# Nanobody mutations against a BON domain-containing protein

The target was a BON domain-containing protein from Actinomycetes, possibly a single domain of it: MTGYLIRVGGHLDDHWSARLDGFAITRQADGTSTLCGPVRDQAELHGVLAGLRDIGATLVELRRLDTDP

The starting binder was a 124-residue nanobody: QVQLVESGGGLVQPGGSLRLSCVASGFTDSDITLVLMGWFRQAPGKEREGLSLISMGRGAGTSYSDSVKGRFTISRDNAKNTVYLQMNSLKPEDTAVYYCVAYGLLSPDLYRYWGQGTQVTVSS

Here is the predicted structure of the unmutated complex.
Amino acid sequence: MTGYLIRVGGHLDDHWSARLDGFAITRQADGTSTLCGPVRDQAELHGVLAGLRDIGATLVELRRLDTDP
Amino acid sequence: QVQLVESGGGLVQPGGSLRLSCVASGFTDSDITLVLMGWFRQAPGKEREGLSLISMGRGAGTSYSDSVKGRFTISRDNAKNTVYLQMNSLKPEDTAVYYCVAYGLLSPDLYRYWGQGTQVTVSS
């Protein structure tokens, strides 16, 4: 079980796919959007990324959240 | 300044239940947005182990480690910036210090906060 931060270009509307619904989405002043959420495995991660691609979001950053102290 | 305060730990018999709570405070004086919270534990002589994460966003997405799936349930109350861990069917191997974790976004930076921990002891 791992958390991820995903940043995309543009601001995501409230209308998004069910794959994105498990993430906290924050609109940024620089025009990007940041998604933070839990991801169970690599297949789920790629499903989220595919969902972002399908709505036309440009991937800016993908970061695995380190869970070590 | 953001603080995490855990409660609900204690001594319990095998098969018993406990409910942990974690309250995040201090963020209203900042522009930090809490985006993800969860629970970790550390047993003596072992590395800290992630147990569960919950999104603080609209959909409240969750995930669990295999070691606790089906026995532990994470939930939240966003109005109180609180997360809970309902622990059922406890086993001696669940004995550990349990830590709350939170991730706060102050764009572009993401900050991670830990609580001080609460002891859970499962013994017969």

The site spanned the target's strands, neighbouring loops and C-terminal tail. Binder CDR1 lay against target A24, C36 and G37, and CDR2 against target D21, F23, A24 and P38. CDR3 reached from target Q28 to L65 and the tail, which the framework also touched. Numbering is sequential along each chain and follows no antibody scheme.

All structures were modelled, and the effects on binding are predictions that have not been tested experimentally. Each trial was compared with the baseline, the best design up to that point.

## 1. G59→R

With G59→R in CDR2, the design ranked about the same. The glycine had made a backbone-to-backbone hydrogen bond with target D21, whereas arginine packed against D21 and formed a salt bridge. This looked like an even trade, and G59 stayed.

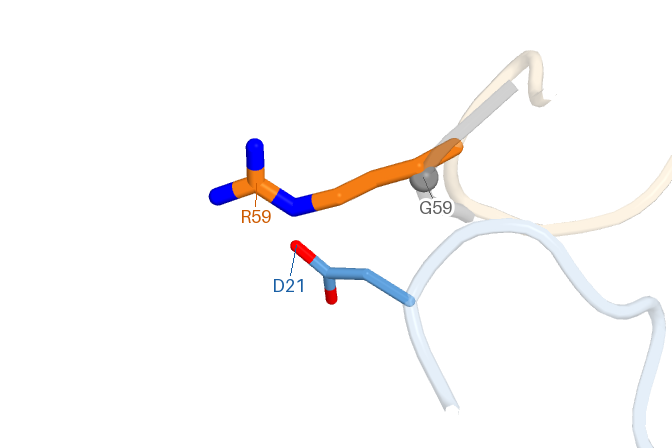
G59→R beside target D21, with the old side chain in gray, the new one in orange and target residues in blue. These views use one predicted model apiece and draw its polar contacts as dashes; only those that persist from model to model count as bonds in the text.

## 2. T62→W and Y103→V

Pairing T62→W in CDR2 with Y103→V in CDR3 had a strongly negative predicted effect. T62 had only grazed target P38, while Y103 had rested on target L65. The mutant could not be placed reliably and was dropped. Added bulk at 62 or the missing ring at 103 could have been responsible.

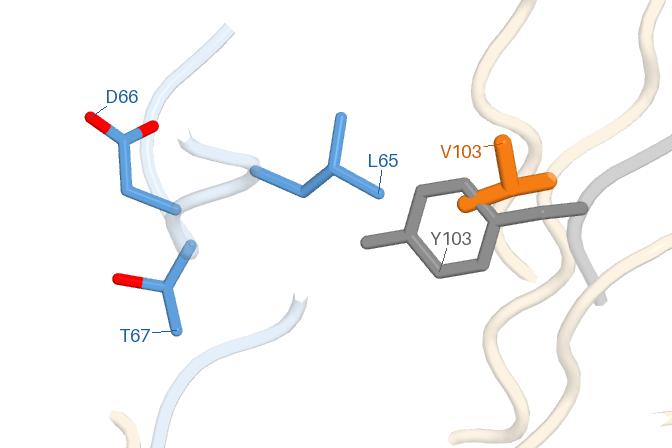
Y103→V near target L65, D66 and T67.

## 3. Y103→N

On its own, Y103→N ranked worse and was not kept. Asparagine hardly reached target L65. Binder S63 also lost its contact with target R40, and binder R112 its hydrogen bond to the target D68 backbone. A small polar side chain probably could not cover the leucine as the aromatic ring had.

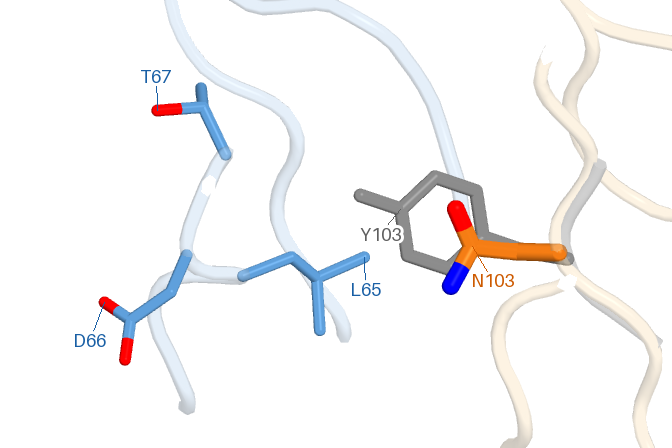
Y103→N near target L65, D66 and T67.

## 4. S107→N

The CDR3 mutation S107→N ranked better and entered the baseline. Serine had packed against and hydrogen-bonded to target Q28. Asparagine kept the packing and bonded instead to target R7 and D30. Its longer side chain ends in an amide that can both accept and donate hydrogen bonds, which likely suited this pair of oppositely charged residues.

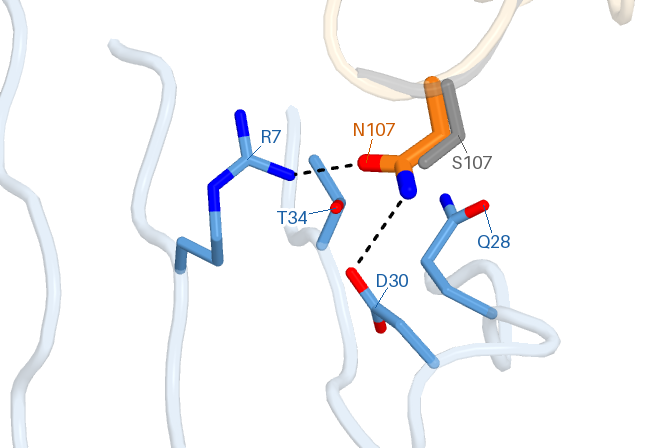
S107→N among target R7, Q28, D30 and T34.

## 5. G57→I

G57→I in CDR2 ranked far worse, so glycine remained. It had lightly touched target F23 and A24. Isoleucine packed against A24, but binder V35 lost its contact with that residue and binder S55 lost its hydrogen bond to the A24 backbone. The branched side chain seemed to gain its place by displacing its neighbours.

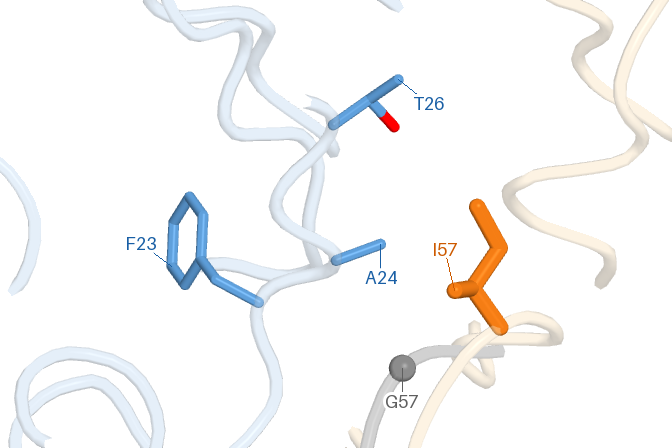
G57→I beside target F23, A24 and T26.

## 6. S55→L and G61→I

The predicted effect of S55→L with G61→I, both in CDR2, was strongly negative. S55 had hydrogen-bonded to the backbone of target G22 and A24, and G61 had just brushed target G22 and P38. No dependable binding arrangement emerged, and neither mutation was kept. Loss of the hydroxyl and crowding were both plausible causes.

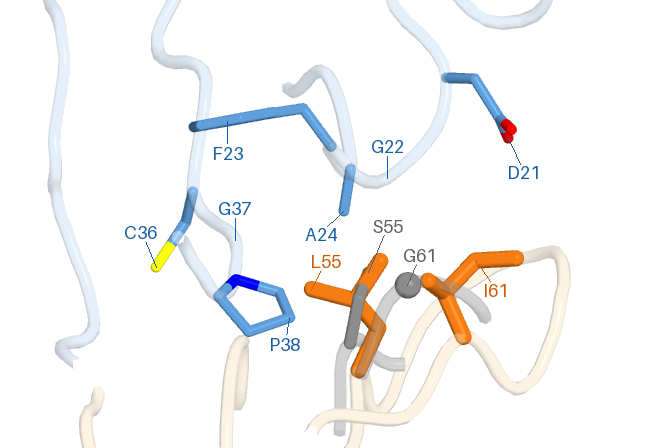
S55→L and G61→I near target D21–A24 and C36–P38.

## 7. V35→F

With V35→F in CDR1, the design ranked far worse and was set aside. Valine had sat against target A24 and C36. The mutant's placement was too uncertain to assign contacts, but a phenyl ring may have been too large for that space.

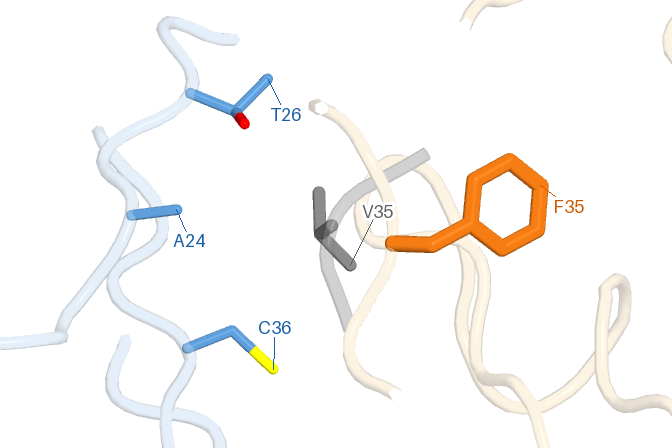
V35→F beside target A24, T26 and C36.

## 8. L36→V and M56→F

Together, L36→V in CDR1 and M56→F in CDR2 had a positive predicted effect, and both were carried forward. Leucine had packed against target G37, while valine met target C36 and L65. Binder residue 56 only skimmed target A24 before and after.

Binder F40 gained a contact with target M1, although binder S55 lost its bond to target A24, and binder R112 and W114 left target P69. The shorter valine may have fitted the hydrophobic patch more closely, but this trial could not separate the two mutations.

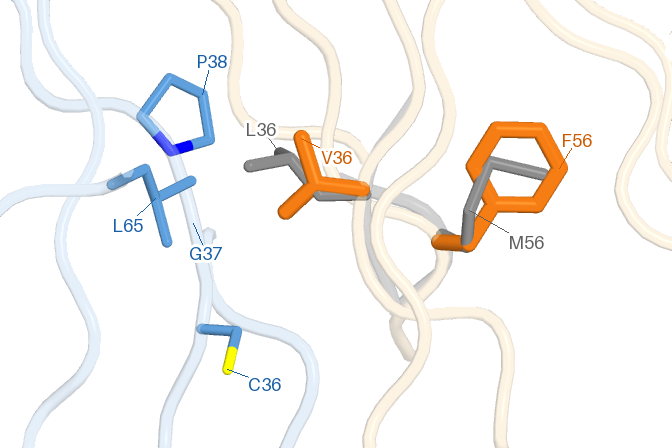
L36→V and M56→F, shown with target C36, G37, P38 and L65.

## 9. V35→P

V35→P in CDR1 ranked better and joined the baseline. Proline retained valine's contact with target C36 but gave up target A24. Binder V36 now reached target G37, binder E47 met target P69, and binder R58 hydrogen-bonded to the target D14 backbone. Packing was lost between binder S55 and target F23, and between binder L105 and target T26. Proline restricts the backbone, so it may have held the loop in a shape that seated the nanobody better.

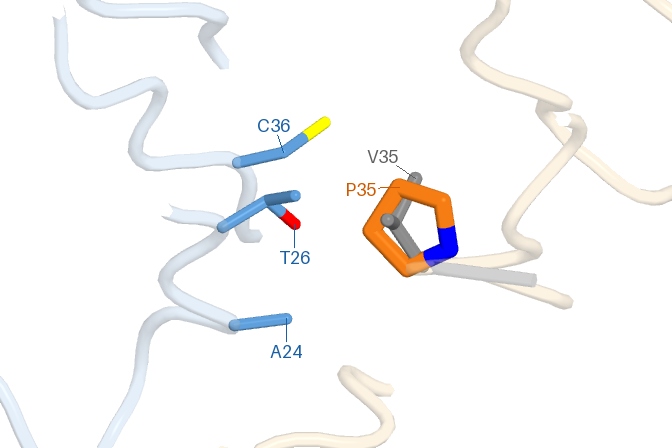
V35→P beside target A24, T26 and C36.

## 10. R112→Y

The predicted effect of R112→Y in CDR3 was negative, and arginine stayed. It had formed a salt bridge with target D66 and hydrogen bonds to the backbone of target D66 and D68. Tyrosine kept the packing and backbone bond at D66 and added target P69, but lost the salt bridge and the D68 bond. The acidic tail appeared to favor a positive side chain with several hydrogen-bond donors.

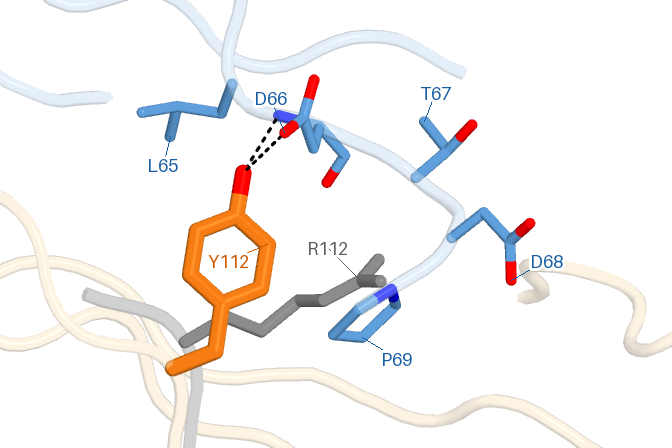
R112→Y along target L65–P69.

## 11. S55→F and L105→Y

Combining S55→F in CDR2 with L105→Y in CDR3 gave a design that ranked far worse. Phenylalanine exchanged serine's hydrogen bond to the target G22 backbone for packing against target G3, C36, G37 and P38. Tyrosine kept leucine's contact with target T34, added target L5 and Q28, and hydrogen-bonded to target R7.

These gains did not explain the result. Binder V36, F40 and E47 lost contacts with target G37, M1 and P69, respectively, so one or both rings may have disturbed the wider fit. The pair was discarded.

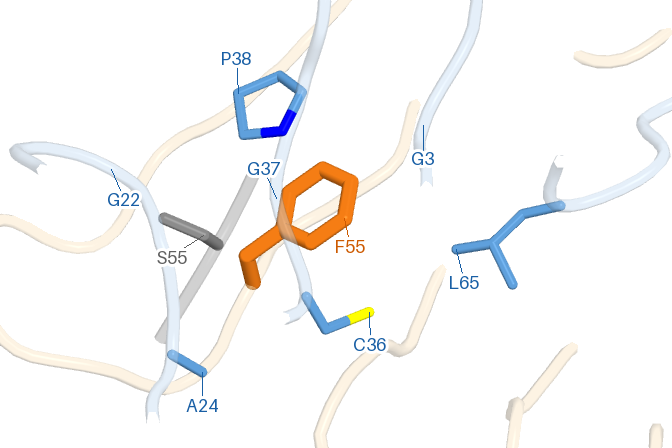
S55→F among target G3, G22, C36, G37 and P38.

## 12. L53→V and R112→W

L53→V in CDR2 with R112→W in CDR3 ranked far worse, leaving the baseline unchanged. L53 had lain against target M1 and P38, and R112 had held target D66 and D68. The modelled complex was unreliable. Shorter reach at 53, lost charge at 112 or both could have mattered.

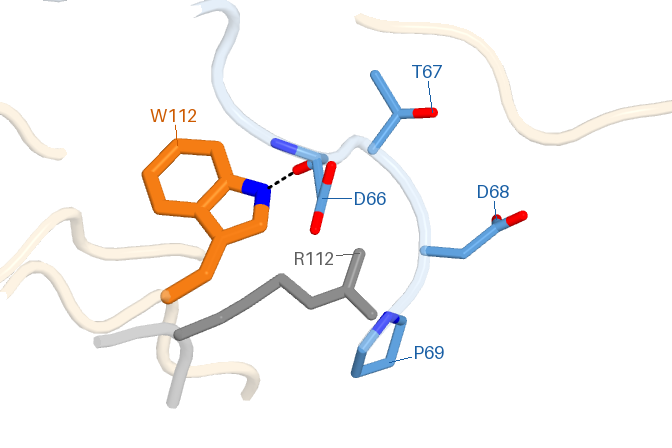
R112→W along target D66–P69.

## 13. V36→L

Restoring the original CDR1 residue with V36→L ranked worse. Leucine still touched target C36 and G37 but lost target L65, and framework contacts with target M1, T2 and P69 also dropped away. Because binder F56 was still present, this comparison isolated a predicted benefit of valine in this baseline, and V36 was retained.

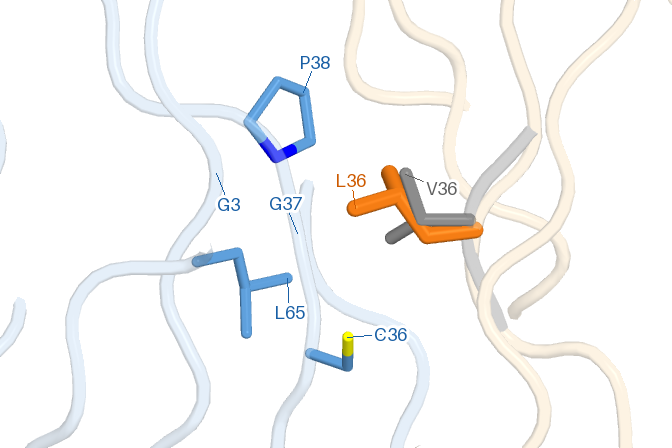
V36→L near target C36, G37, P38 and L65.

## 14. N107→T and R112→G

The CDR3 pair N107→T and R112→G had a strongly negative predicted effect and was rejected. Neither new residue kept a stable contact, so the links from binder 107 to target R7, Q28 and D30 and from binder 112 to target D66 and D68 disappeared. Binder W114 settled against target T67 and P69, apparently too little to compensate.

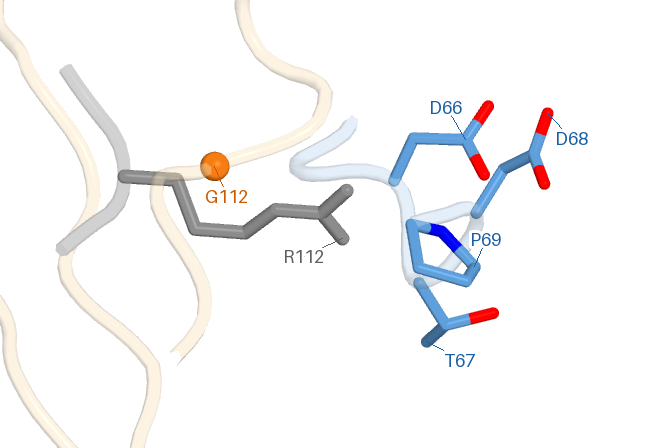
R112→G along target D66–P69.

## 15. P108→Y

P108→Y in CDR3 was roughly neutral in its predicted effect. The proline backbone had hydrogen-bonded to target R7. Tyrosine packed against target R7 and Q28, bonded to target D30 and made a backbone hydrogen bond with target R63. Binder N107 gained a backbone bond to Q28 but lost its earlier contacts, suggesting that the two neighbours competed for one patch. P108 stayed.

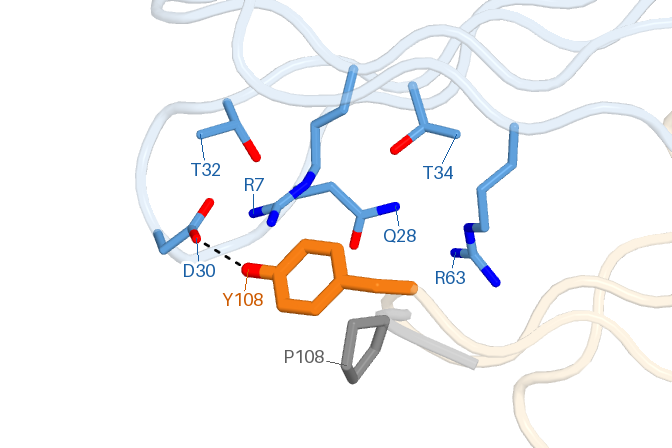
P108→Y among target R7, Q28, D30 and R63.

## 16. G57→F

G57→F in CDR2 ranked far worse and was not adopted. Glycine had made only glancing contact with target F23 and A24, and the mutant could not be positioned with confidence. As with isoleucine, the loop may have lacked room for a large side chain or needed glycine's backbone freedom.

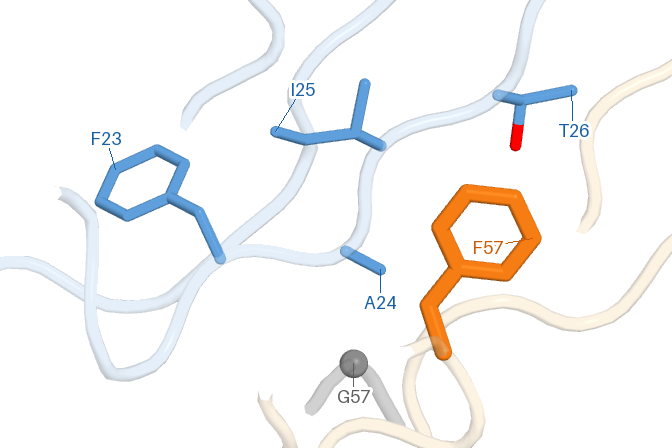
G57→F beside target F23–T26.

## The final design and what the target favors

The best design came from trial 9 and carried V35→P, L36→V, M56→F and S107→N. It ranked far better than the start, and its interface was predicted with confidence.

Final sequence: QVQLVESGGGLVQPGGSLRLSCVASGFTDSDITLPVMGWFRQAPGKEREGLSLISFGRGAGTSYSDSVKGRFTISRDNAKNTVYLQMNSLKPEDTAVYYCVAYGLLNPDLYRYWGQGTQVTVSS

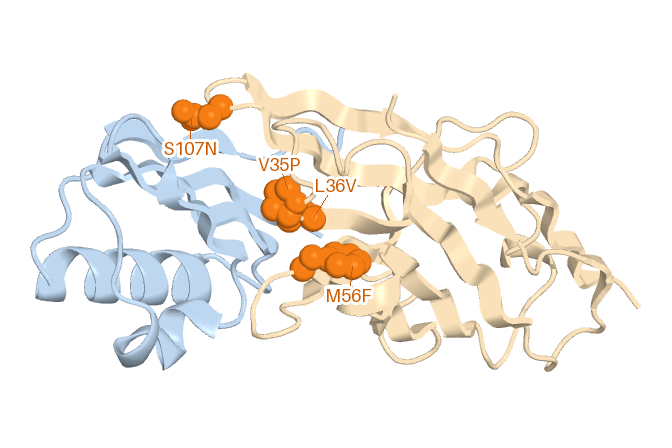
The final complex, with the target in pale blue, the binder in pale orange and side chains that differ from the start as orange spheres.

At the centre of the site, the predictions favor compact nonpolar residues, binder P35 and V36, against target C36, G37 and L65. Binder Y103 and L110 also cover L65, with the aromatic ring preferred over asparagine at 103. Binder F40 and L53 cover target M1, though neither was tested alone, and the contribution of binder F56 remains unresolved.

Around this centre, they favor matched polar groups: an amide at binder 107 for target R7 and D30, and arginine at binder 112 for the acidic tail. In CDR2, binder S55, R58 and G59 hydrogen-bond to the target backbone, and glycine is preferred at 57.

The predictions argue against bulky side chains at binder 35 and 57, and possibly at 55, which changed only in paired mutations. They also disfavor removing the charge at 112. Extra contacts at one position are not expected to help when they displace those the neighbouring residues already make.